Student: The target is a GntR family transcriptional regulator: MLFRVDPASSVPLGDQIAACVRGALADGSAEPGERLPAARELADSLGVNVHTVLRGYQRLREEGLIELRRGRGAVIVPGVAAPDRARLVSRLREAAAEARELGLTEAEFLELARTSLS

The starting minibinder is: MSAEAELDRWRRRAERLAARLGDTPAARRLRRLADRAGALFYEGRPGDPANDRQFARQLRRLKRLVRRLEQ

Co-folded model of the target and the binder:
């Protein structure tokens, strides 16, 4: 898997790294169960701080897209649902960005999500 | 509660607070402290007591900043 970041973008570099993984999983260029690069190796390759890569990996872990283990690196969660979950997360992040532009609070956005599931 | 679960709790709390604060020095400091705590945890050598102490110290710094800014 190849990672690309744009330091000139207004999107934080860690979020760009996470988006690379979601996109690759969604389009099939990365597979469930595939190992991601070690955070230090990726940081060196991209010319970014290791903290930046780990922030991206931690975001993916919170989204249920990777397993991240102390001293053992990151693996894309196994299972056939992972690409669909990556697409869902990407859509949610787009919706969240729109909500911020509209001035919605966190509570208001979460209530829209809750209502949409009922 | 495990150290990983505690890190997750406080990192998420810090992120929510930073988002409410916008692009401010306080929000940037919250993110930096959270990032450093994560790096100490995930890149640390298993069974290294010095690293565990540094992680615990960094997590306490994050907690203190979050609590101060929520007042």
């Amino acid at each position: 898997m190849l990672f690309r970041v744009d330091p000139a973008s207004s999107v934080p570099l860690g979020d760009q790294i996470a988006a690379c993984v979601r996109g690759a999983l969604a389009d099939g260029s990365a597979e469930p169960g595939e190992r991601l690069p070690a955070a230090r190796e990726l940081a060196d390759s991209l010319g970014v701080n290791v903290h930046t890569v780990l922030r991206g990996y931690q975001r993916l872990r919170e989204e249920g897209l990777i397993e991240l283990r102390r001293g053992r690196g990151a693996v894309i969660v196994p299972g056939v649902a992972a690409p669909d979950r990556a697409r869902l997360v990407s859509r949610l992040r787009e919706a969240a960005a729109e909500a911020r532009e509209l001035g919605l609070t966190e509570a208001e956005f979460l209530e829209l999500a809750r209502t949409s599931l009922s | 509660m495990s150290a990983e679960a505690e890190l997750d709790r406080w990192r998420r709390r810090a992120e929510r607070l930073a988002a409410r604060l916008g692009d401010t020095p306080a929000a940037r400091r919250l993110r930096r402290l959270a990032d450093r705590a994560g790096a100490l945890f995930y890149e640390g050598r298993p069974g290294d007591p010095a690293n565990d102490r540094q992680f615990a110290r960094q997590l306490r710094r994050l907690k203190r900043l979050v609590r101060r800014l929520e007042q």

Tutor: Every structure here, and every verdict on whether binding rises, falls or holds, is computed rather than measured.

Student: Should I worry about giving the binder methionine in place of Arg12, proline in place of Arg16, and asparagine in place of both Phe41 and Tyr42?

Tutor: Yes, binding is predicted to worsen, and no reliable pose emerges. Originally, Arg12 forms a salt bridge with target Glu62, while the two rings rest against target Arg70, Gln58 and Leu68. Losing those side chains may hurt, as may proline within helix 1.

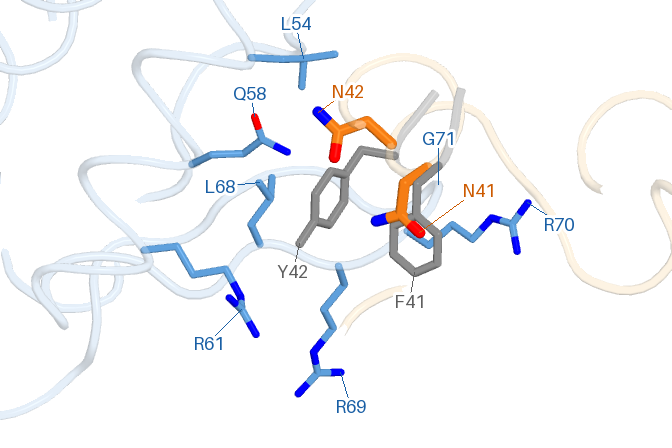
Asparagine in place of Phe41 and Tyr42, overlaid on the earlier pose, with old side chains gray, new ones orange, and target residues including Leu68 and Arg70 blue. The close-ups each come from a single predicted structure, whose polar contacts are dashed; the discussion ignores those that don't recur across predictions.

Student: Phenylalanine in place of Glu4, leucine in place of Ala39: keep or toss?

Tutor: Toss; predicted binding worsens. Phenylalanine cannot reproduce Glu4's salt bridge to target Arg61, and leucine may crowd target His51, where alanine fits. Without a dependable pose, both explanations are tentative.

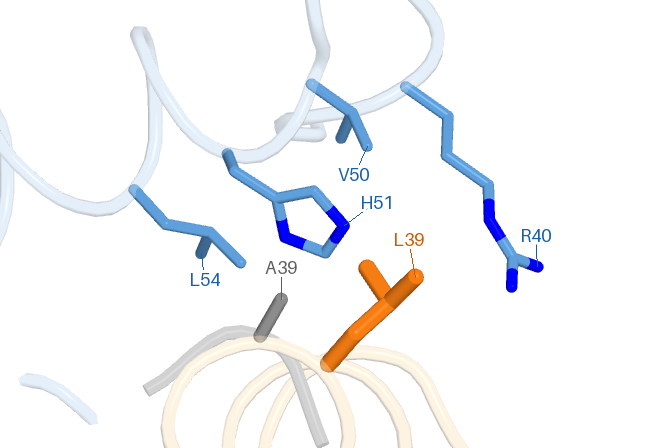
Leucine in place of Ala39, near target His51 and Leu54.

Student: True or false: histidine in place of Glu15 and phenylalanine in place of Glu43 would boost affinity.

Tutor: False; modelled affinity falls, and the placement is uncertain. These glutamates pair with target Arg59 and Arg40, respectively, so the design gives up two salt bridges, apparently without compensation.

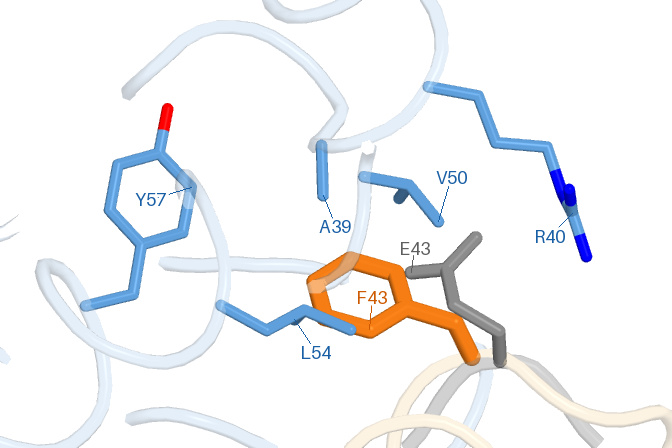
Phenylalanine in place of Glu43, overlaid on the earlier pose near target Arg40 and Val50.

Student: What is expected from histidine in place of Asp35 and glutamine in place of Phe41?

Tutor: Likely weaker binding, with no settled pose. On helix 2, Asp35 lies against target His51 and pairs with target Arg55, while Phe41 meets target Arg70. The missing charge or the missing ring could be responsible.

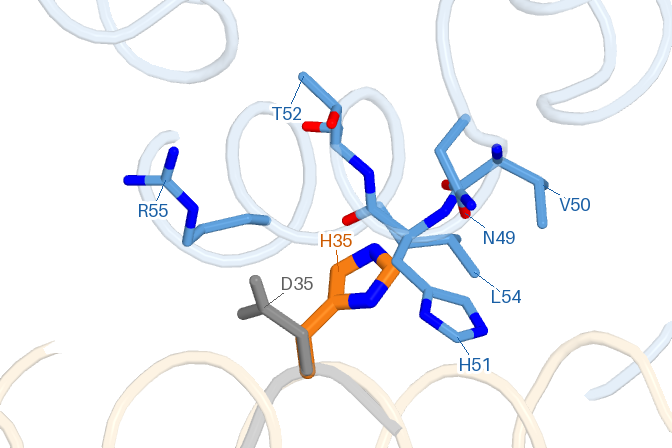
Histidine in place of Asp35, overlaid on the earlier pose near target His51 and Arg55.

Student: Is it risky to put proline in place of Leu7, threonine in place of Asp8, lysine in place of Arg16 and aspartate in place of Glu43?

Tutor: Yes, predicted binding drops, and the new contacts are unclear. Proline may disrupt helix 1, threonine forfeits Asp8's salt bridge to target Arg61, and the shorter aspartate may struggle to reach target Arg40.

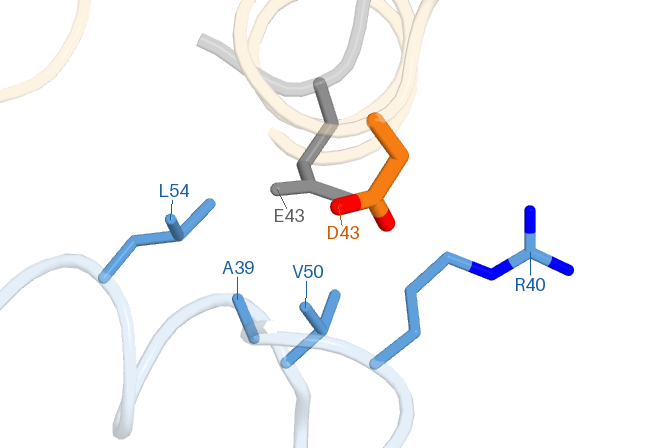
Aspartate in place of Glu43, near target Arg40 and Val50.

Student: Keep or toss glutamine in place of Asp8, glutamate in place of Phe41, phenylalanine in place of Tyr42 and serine in place of Asp52?

Tutor: Toss; computed binding weakens, with no convincing pose. Target Arg70 loses both Phe41's ring and Asp52's charge, and target Arg61 loses Asp8's charge. No single substitution can be blamed.

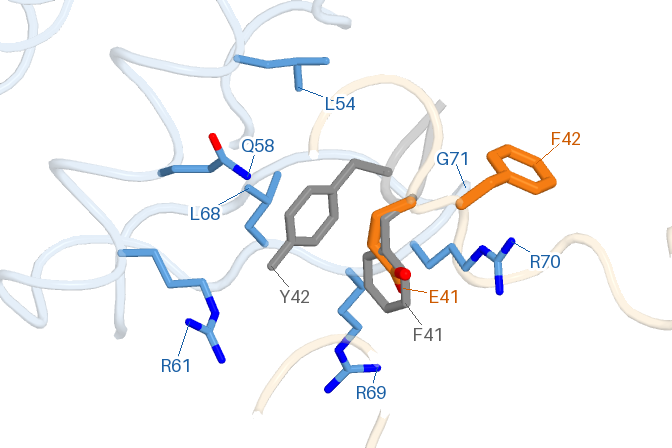
Glutamate in place of Phe41 and phenylalanine in place of Tyr42, overlaid on the earlier pose near target Leu68 and Arg70.

Student: True or false: serine in place of Gly38 and tryptophan in place of Phe41 would raise affinity.

Tutor: True, predicted affinity rises greatly. Gly38 hardly reaches target Gln58, whereas serine hydrogen-bonds to it. Tryptophan retains the packing and backbone hydrogen bond with target Arg70, and its broader ring may cover the arginine better. Either could drive the gain, and both enter the working design.

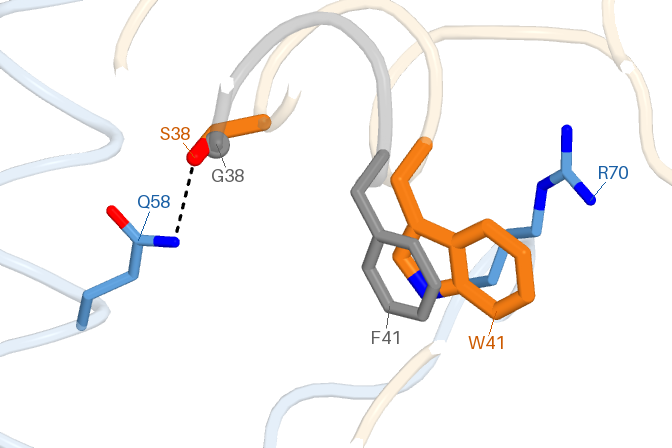
Serine in place of Gly38 and tryptophan in place of Phe41, with target Gln58 and Arg70.

Student: What should I expect from aspartate in place of Glu4, histidine in place of Arg11, lysine in place of Arg36 and isoleucine in place of Leu40?

Tutor: Much weaker predicted binding than the working design, without a reliable pose. Arg36 and Leu40 only graze the target. Glu4 pairs with target Arg61 and Arg69, and Arg11 with target Glu62, so shortening those two seems the likelier cause.

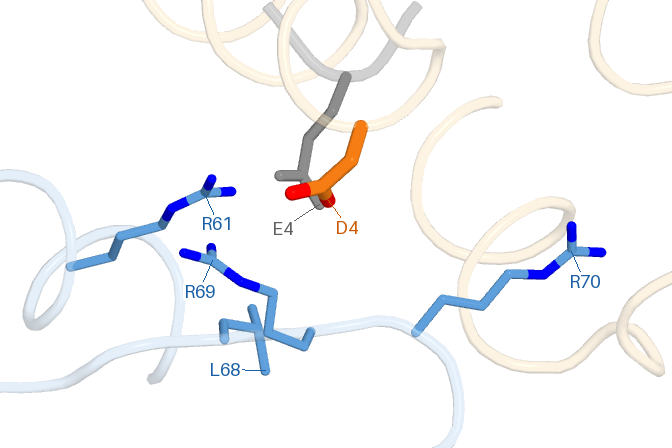
Aspartate in place of Glu4, near target Arg61 and Arg69.

Student: Should asparagine in place of Arg11 and serine in place of Arg12 worry me?

Tutor: Yes, binding is predicted to worsen sharply. Both arginines form salt bridges from helix 1 to target Glu62, which short, neutral side chains cannot do. That suggests positive charge matters here, though the new pose is unresolved.

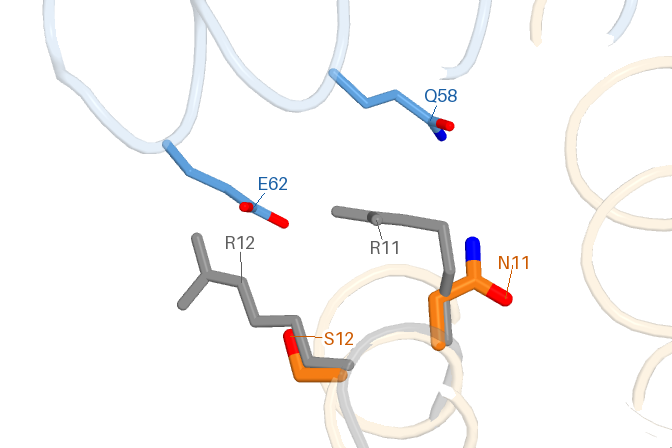
Asparagine in place of Arg11 and serine in place of Arg12, overlaid on the earlier pose near target Gln58 and Glu62.

Student: Phenylalanine in place of Trp41, lysine in place of Tyr42: keep or toss?

Tutor: Toss; modelled binding is far worse, with no trustworthy pose. Tyr42 hydrogen-bonds to target Arg61 and lies against target Leu68 and Arg69. Those arginines may repel lysine, while phenylalanine offers target Arg70 less surface.

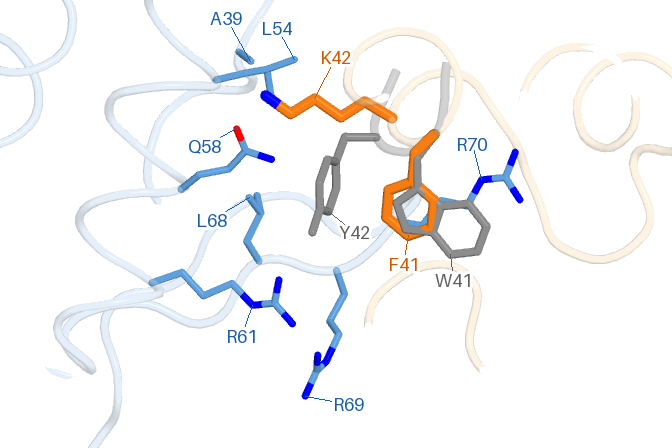
Phenylalanine in place of Trp41 and lysine in place of Tyr42, overlaid on the earlier pose near target Arg61, Leu68 and Arg70.

Student: True or false: affinity rises with tryptophan in place of Glu4, lysine in place of Arg12, histidine in place of Arg36 and tyrosine in place of Trp41.

Tutor: False; predicted affinity falls steeply. Glu4's salt bridges are forfeited, and the partners of target Glu62 and Arg70 change too. With the binder's position uncertain, these effects cannot be separated.

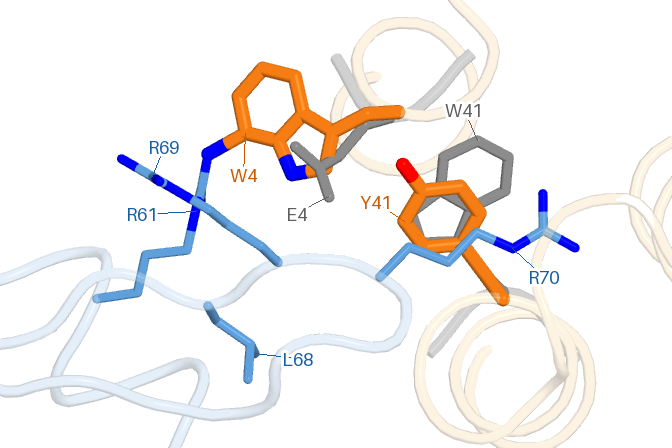
Tryptophan in place of Glu4 and tyrosine in place of Trp41, near target Arg61, Arg69 and Arg70.

Student: What is the forecast for glutamine in place of Asp8 and tryptophan in place of Glu43?

Tutor: Likely impaired binding. Gln8 hydrogen-bonds to target Arg61, replacing a salt bridge. Tryptophan trades target Arg40 and Val50 for a patch including target Leu54 and Tyr57. The binder shifts, perhaps to accommodate that bulk, and Asp35 loses its salt bridge to target Arg55.

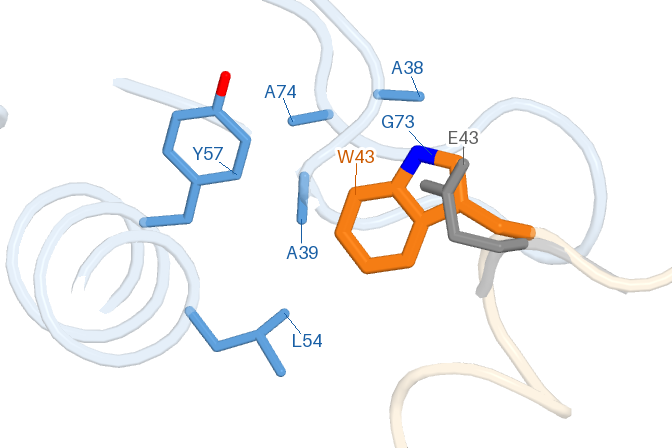
Tryptophan in place of Glu43, near target Leu54 and Tyr57, with the old binder overlaid on the new pose.

Student: Might proline in place of Ser38 and phenylalanine in place of Trp41 harm binding?

Tutor: Yes, it is predicted to weaken. Proline touches target Gln58 but lacks serine's hydrogen bond, and may strain helix 2. Phenylalanine preserves the contacts with target Arg70, though with a smaller ring.

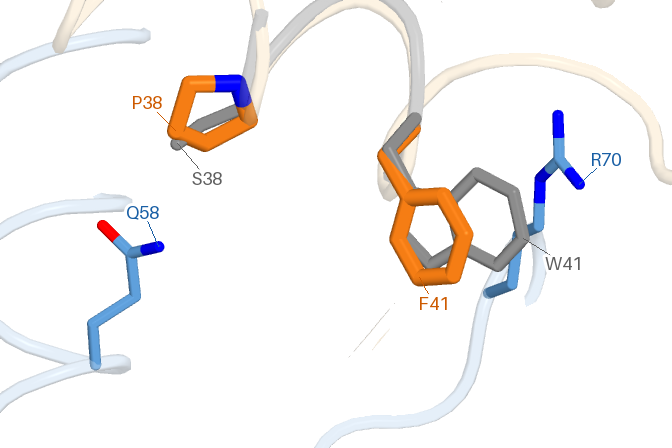
Proline in place of Ser38 and phenylalanine in place of Trp41, with target Gln58 and Arg70.

Student: Glutamate in place of both Asp8 and Pro46: keep or toss?

Tutor: Either; predicted binding is about level, so the working design stands. Glu8 still pairs with target Arg61 near the like-charged target Glu62, and loop position 46 still leans on target Arg70.

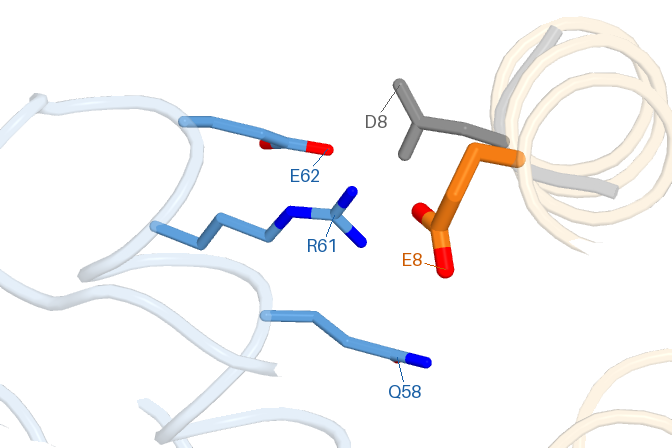
Glutamate in place of Asp8, near target Arg61 and Glu62.

Student: True or false: asparagine in place of Asp8 and glutamine in place of Arg31 would boost affinity.

Tutor: True, computed affinity rises, and both carry forward. Asn8 gives up the salt bridge but rests against target Arg61 and hydrogen-bonds to target Gln58. Being neutral, it may also ease repulsion from target Glu62. Position 31 has no stable contact before or after, though it could contribute indirectly.

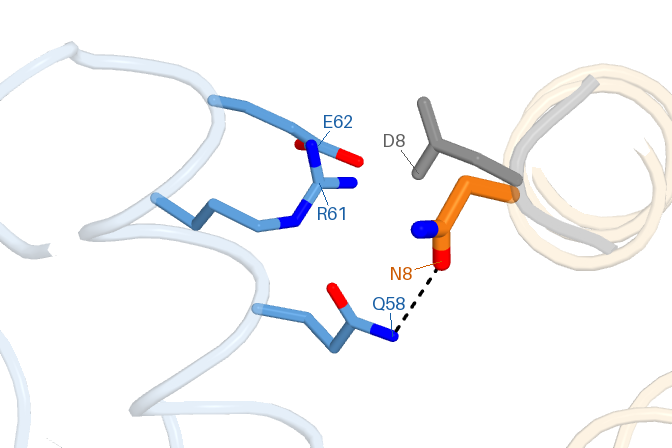
Asparagine in place of Asp8, near target Gln58, Arg61 and Glu62.

Student: How should the binder fare with leucine in place of Glu43, lysine in place of Gln54, alanine in place of its own Gln58 and tyrosine in place of Leu69?

Tutor: Binding is expected to improve, and all four join the working design. Leu43 loses the salt bridge to target Arg40 but makes a backbone hydrogen bond to it, nestling against target Arg40, Val50 and Leu54. That partly greasy patch plausibly suits leucine. The other substitutions, on helix 3, make no lasting target contact but cannot be ruled out.

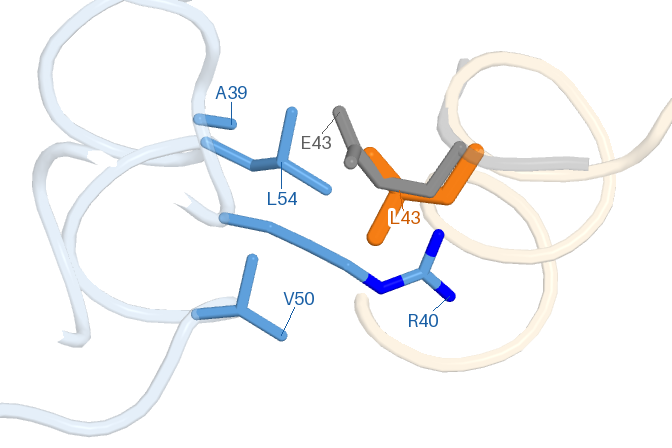
Leucine in place of Glu43, near target Arg40, Val50 and Leu54.

Student: Should I worry about glutamate in place of Asp35 and isoleucine in place of Leu43?

Tutor: Yes, predicted binding is far worse. Glu35 keeps the contacts with target His51 and Arg55. Ile43 still touches target Val50 and Leu54 but loses target Arg40, and Glu4 lets go of target Arg69 and Arg70. Altered length or branching may disturb a close fit.

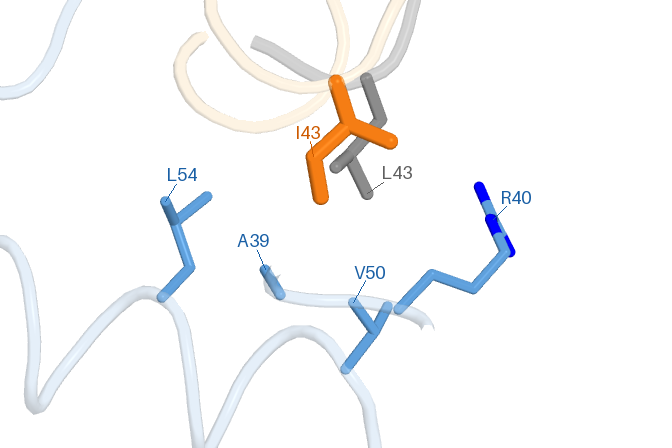
Isoleucine in place of Leu43, near target Arg40, Val50 and Leu54.

Student: Keep or toss aspartate in place of Asn8, leucine in place of Arg9, glutamate in place of Arg29 and glycine in place of Ala39?

Tutor: Either; modelled binding hardly changes, and the working design stays. Asp8 regains its salt bridge to target Arg61, positions 9 and 29 have no steady contact, and position 39 still just brushes the target. Glu4 again loses its hold, perhaps offset by Arg12 pairing with target Glu62 and Ser38 bonding to target Gln58. Any advantage of Asn8 seems to depend on context.

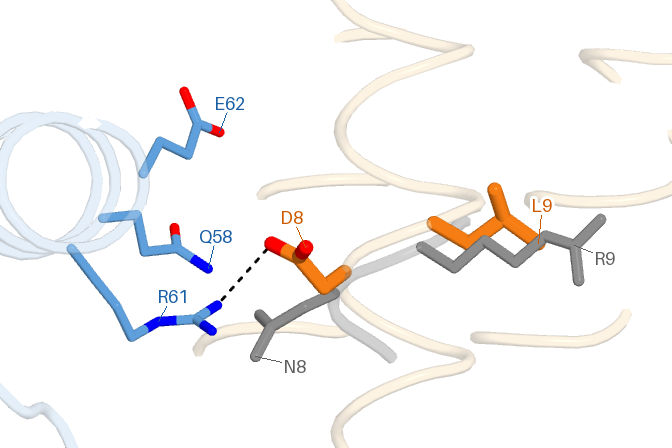
Aspartate in place of Asn8 and leucine in place of Arg9, with target Gln58, Arg61 and Glu62.

Student: True or false: asparagine in place of Arg11 and tyrosine in place of Leu40 would raise affinity.

Tutor: False; predicted affinity falls. Arg11 lies along target Gln58 and pairs with target Glu62, whereas asparagine only skims the former. Tyr40 keeps the backbone hydrogen bond to target Arg70, so losing arginine is the likelier cause.

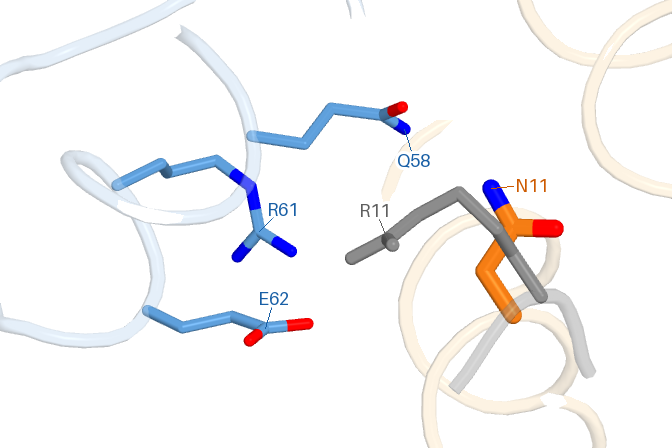
Asparagine in place of Arg11, near target Gln58 and Glu62.

Student: Which design leads overall?

Tutor: The working design, with Asn8, Gln31, Ser38, Trp41, Leu43, Lys54, Ala58 and Tyr69. Its interface is confidently modelled, and it is predicted to bind far better than the start: MSAEAELNRWRRRAERLAARLGDTPAARRLQRLADRASALWYLGRPGDPANDRKFARALRRLKRLVRRYEQ

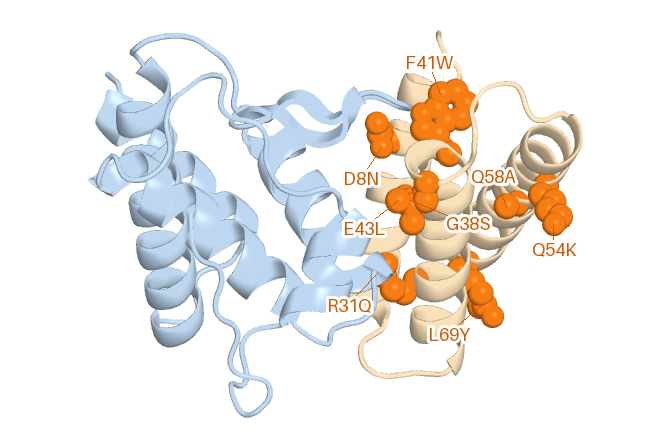
The final complex, with the target pale blue, the binder pale orange and side chains that differ from the start as orange spheres.

Student: What does this target want from a binder?

Tutor: On helix 1, the predictions favor glutamate at 4 for target Arg69, a small polar residue at 8 near target Gln58 and Arg61, and arginines at 11 and 12 beside target Glu62. On helix 2, they favor aspartate at 35 for target Arg55, serine at 38 together with tryptophan at 41, tyrosine at 42 against the target's Leu68 to Arg70, and leucine at 43 for the patch around target Val50. Trp41, Pro46 and Asp52 all meet target Arg70.

They disfavor designs with helical prolines, short replacements for Arg11, nonaromatic polar residues at 41 or 42, or aromatics or isoleucine at 43. Since these substitutions all come in combinations, each preference remains an inference.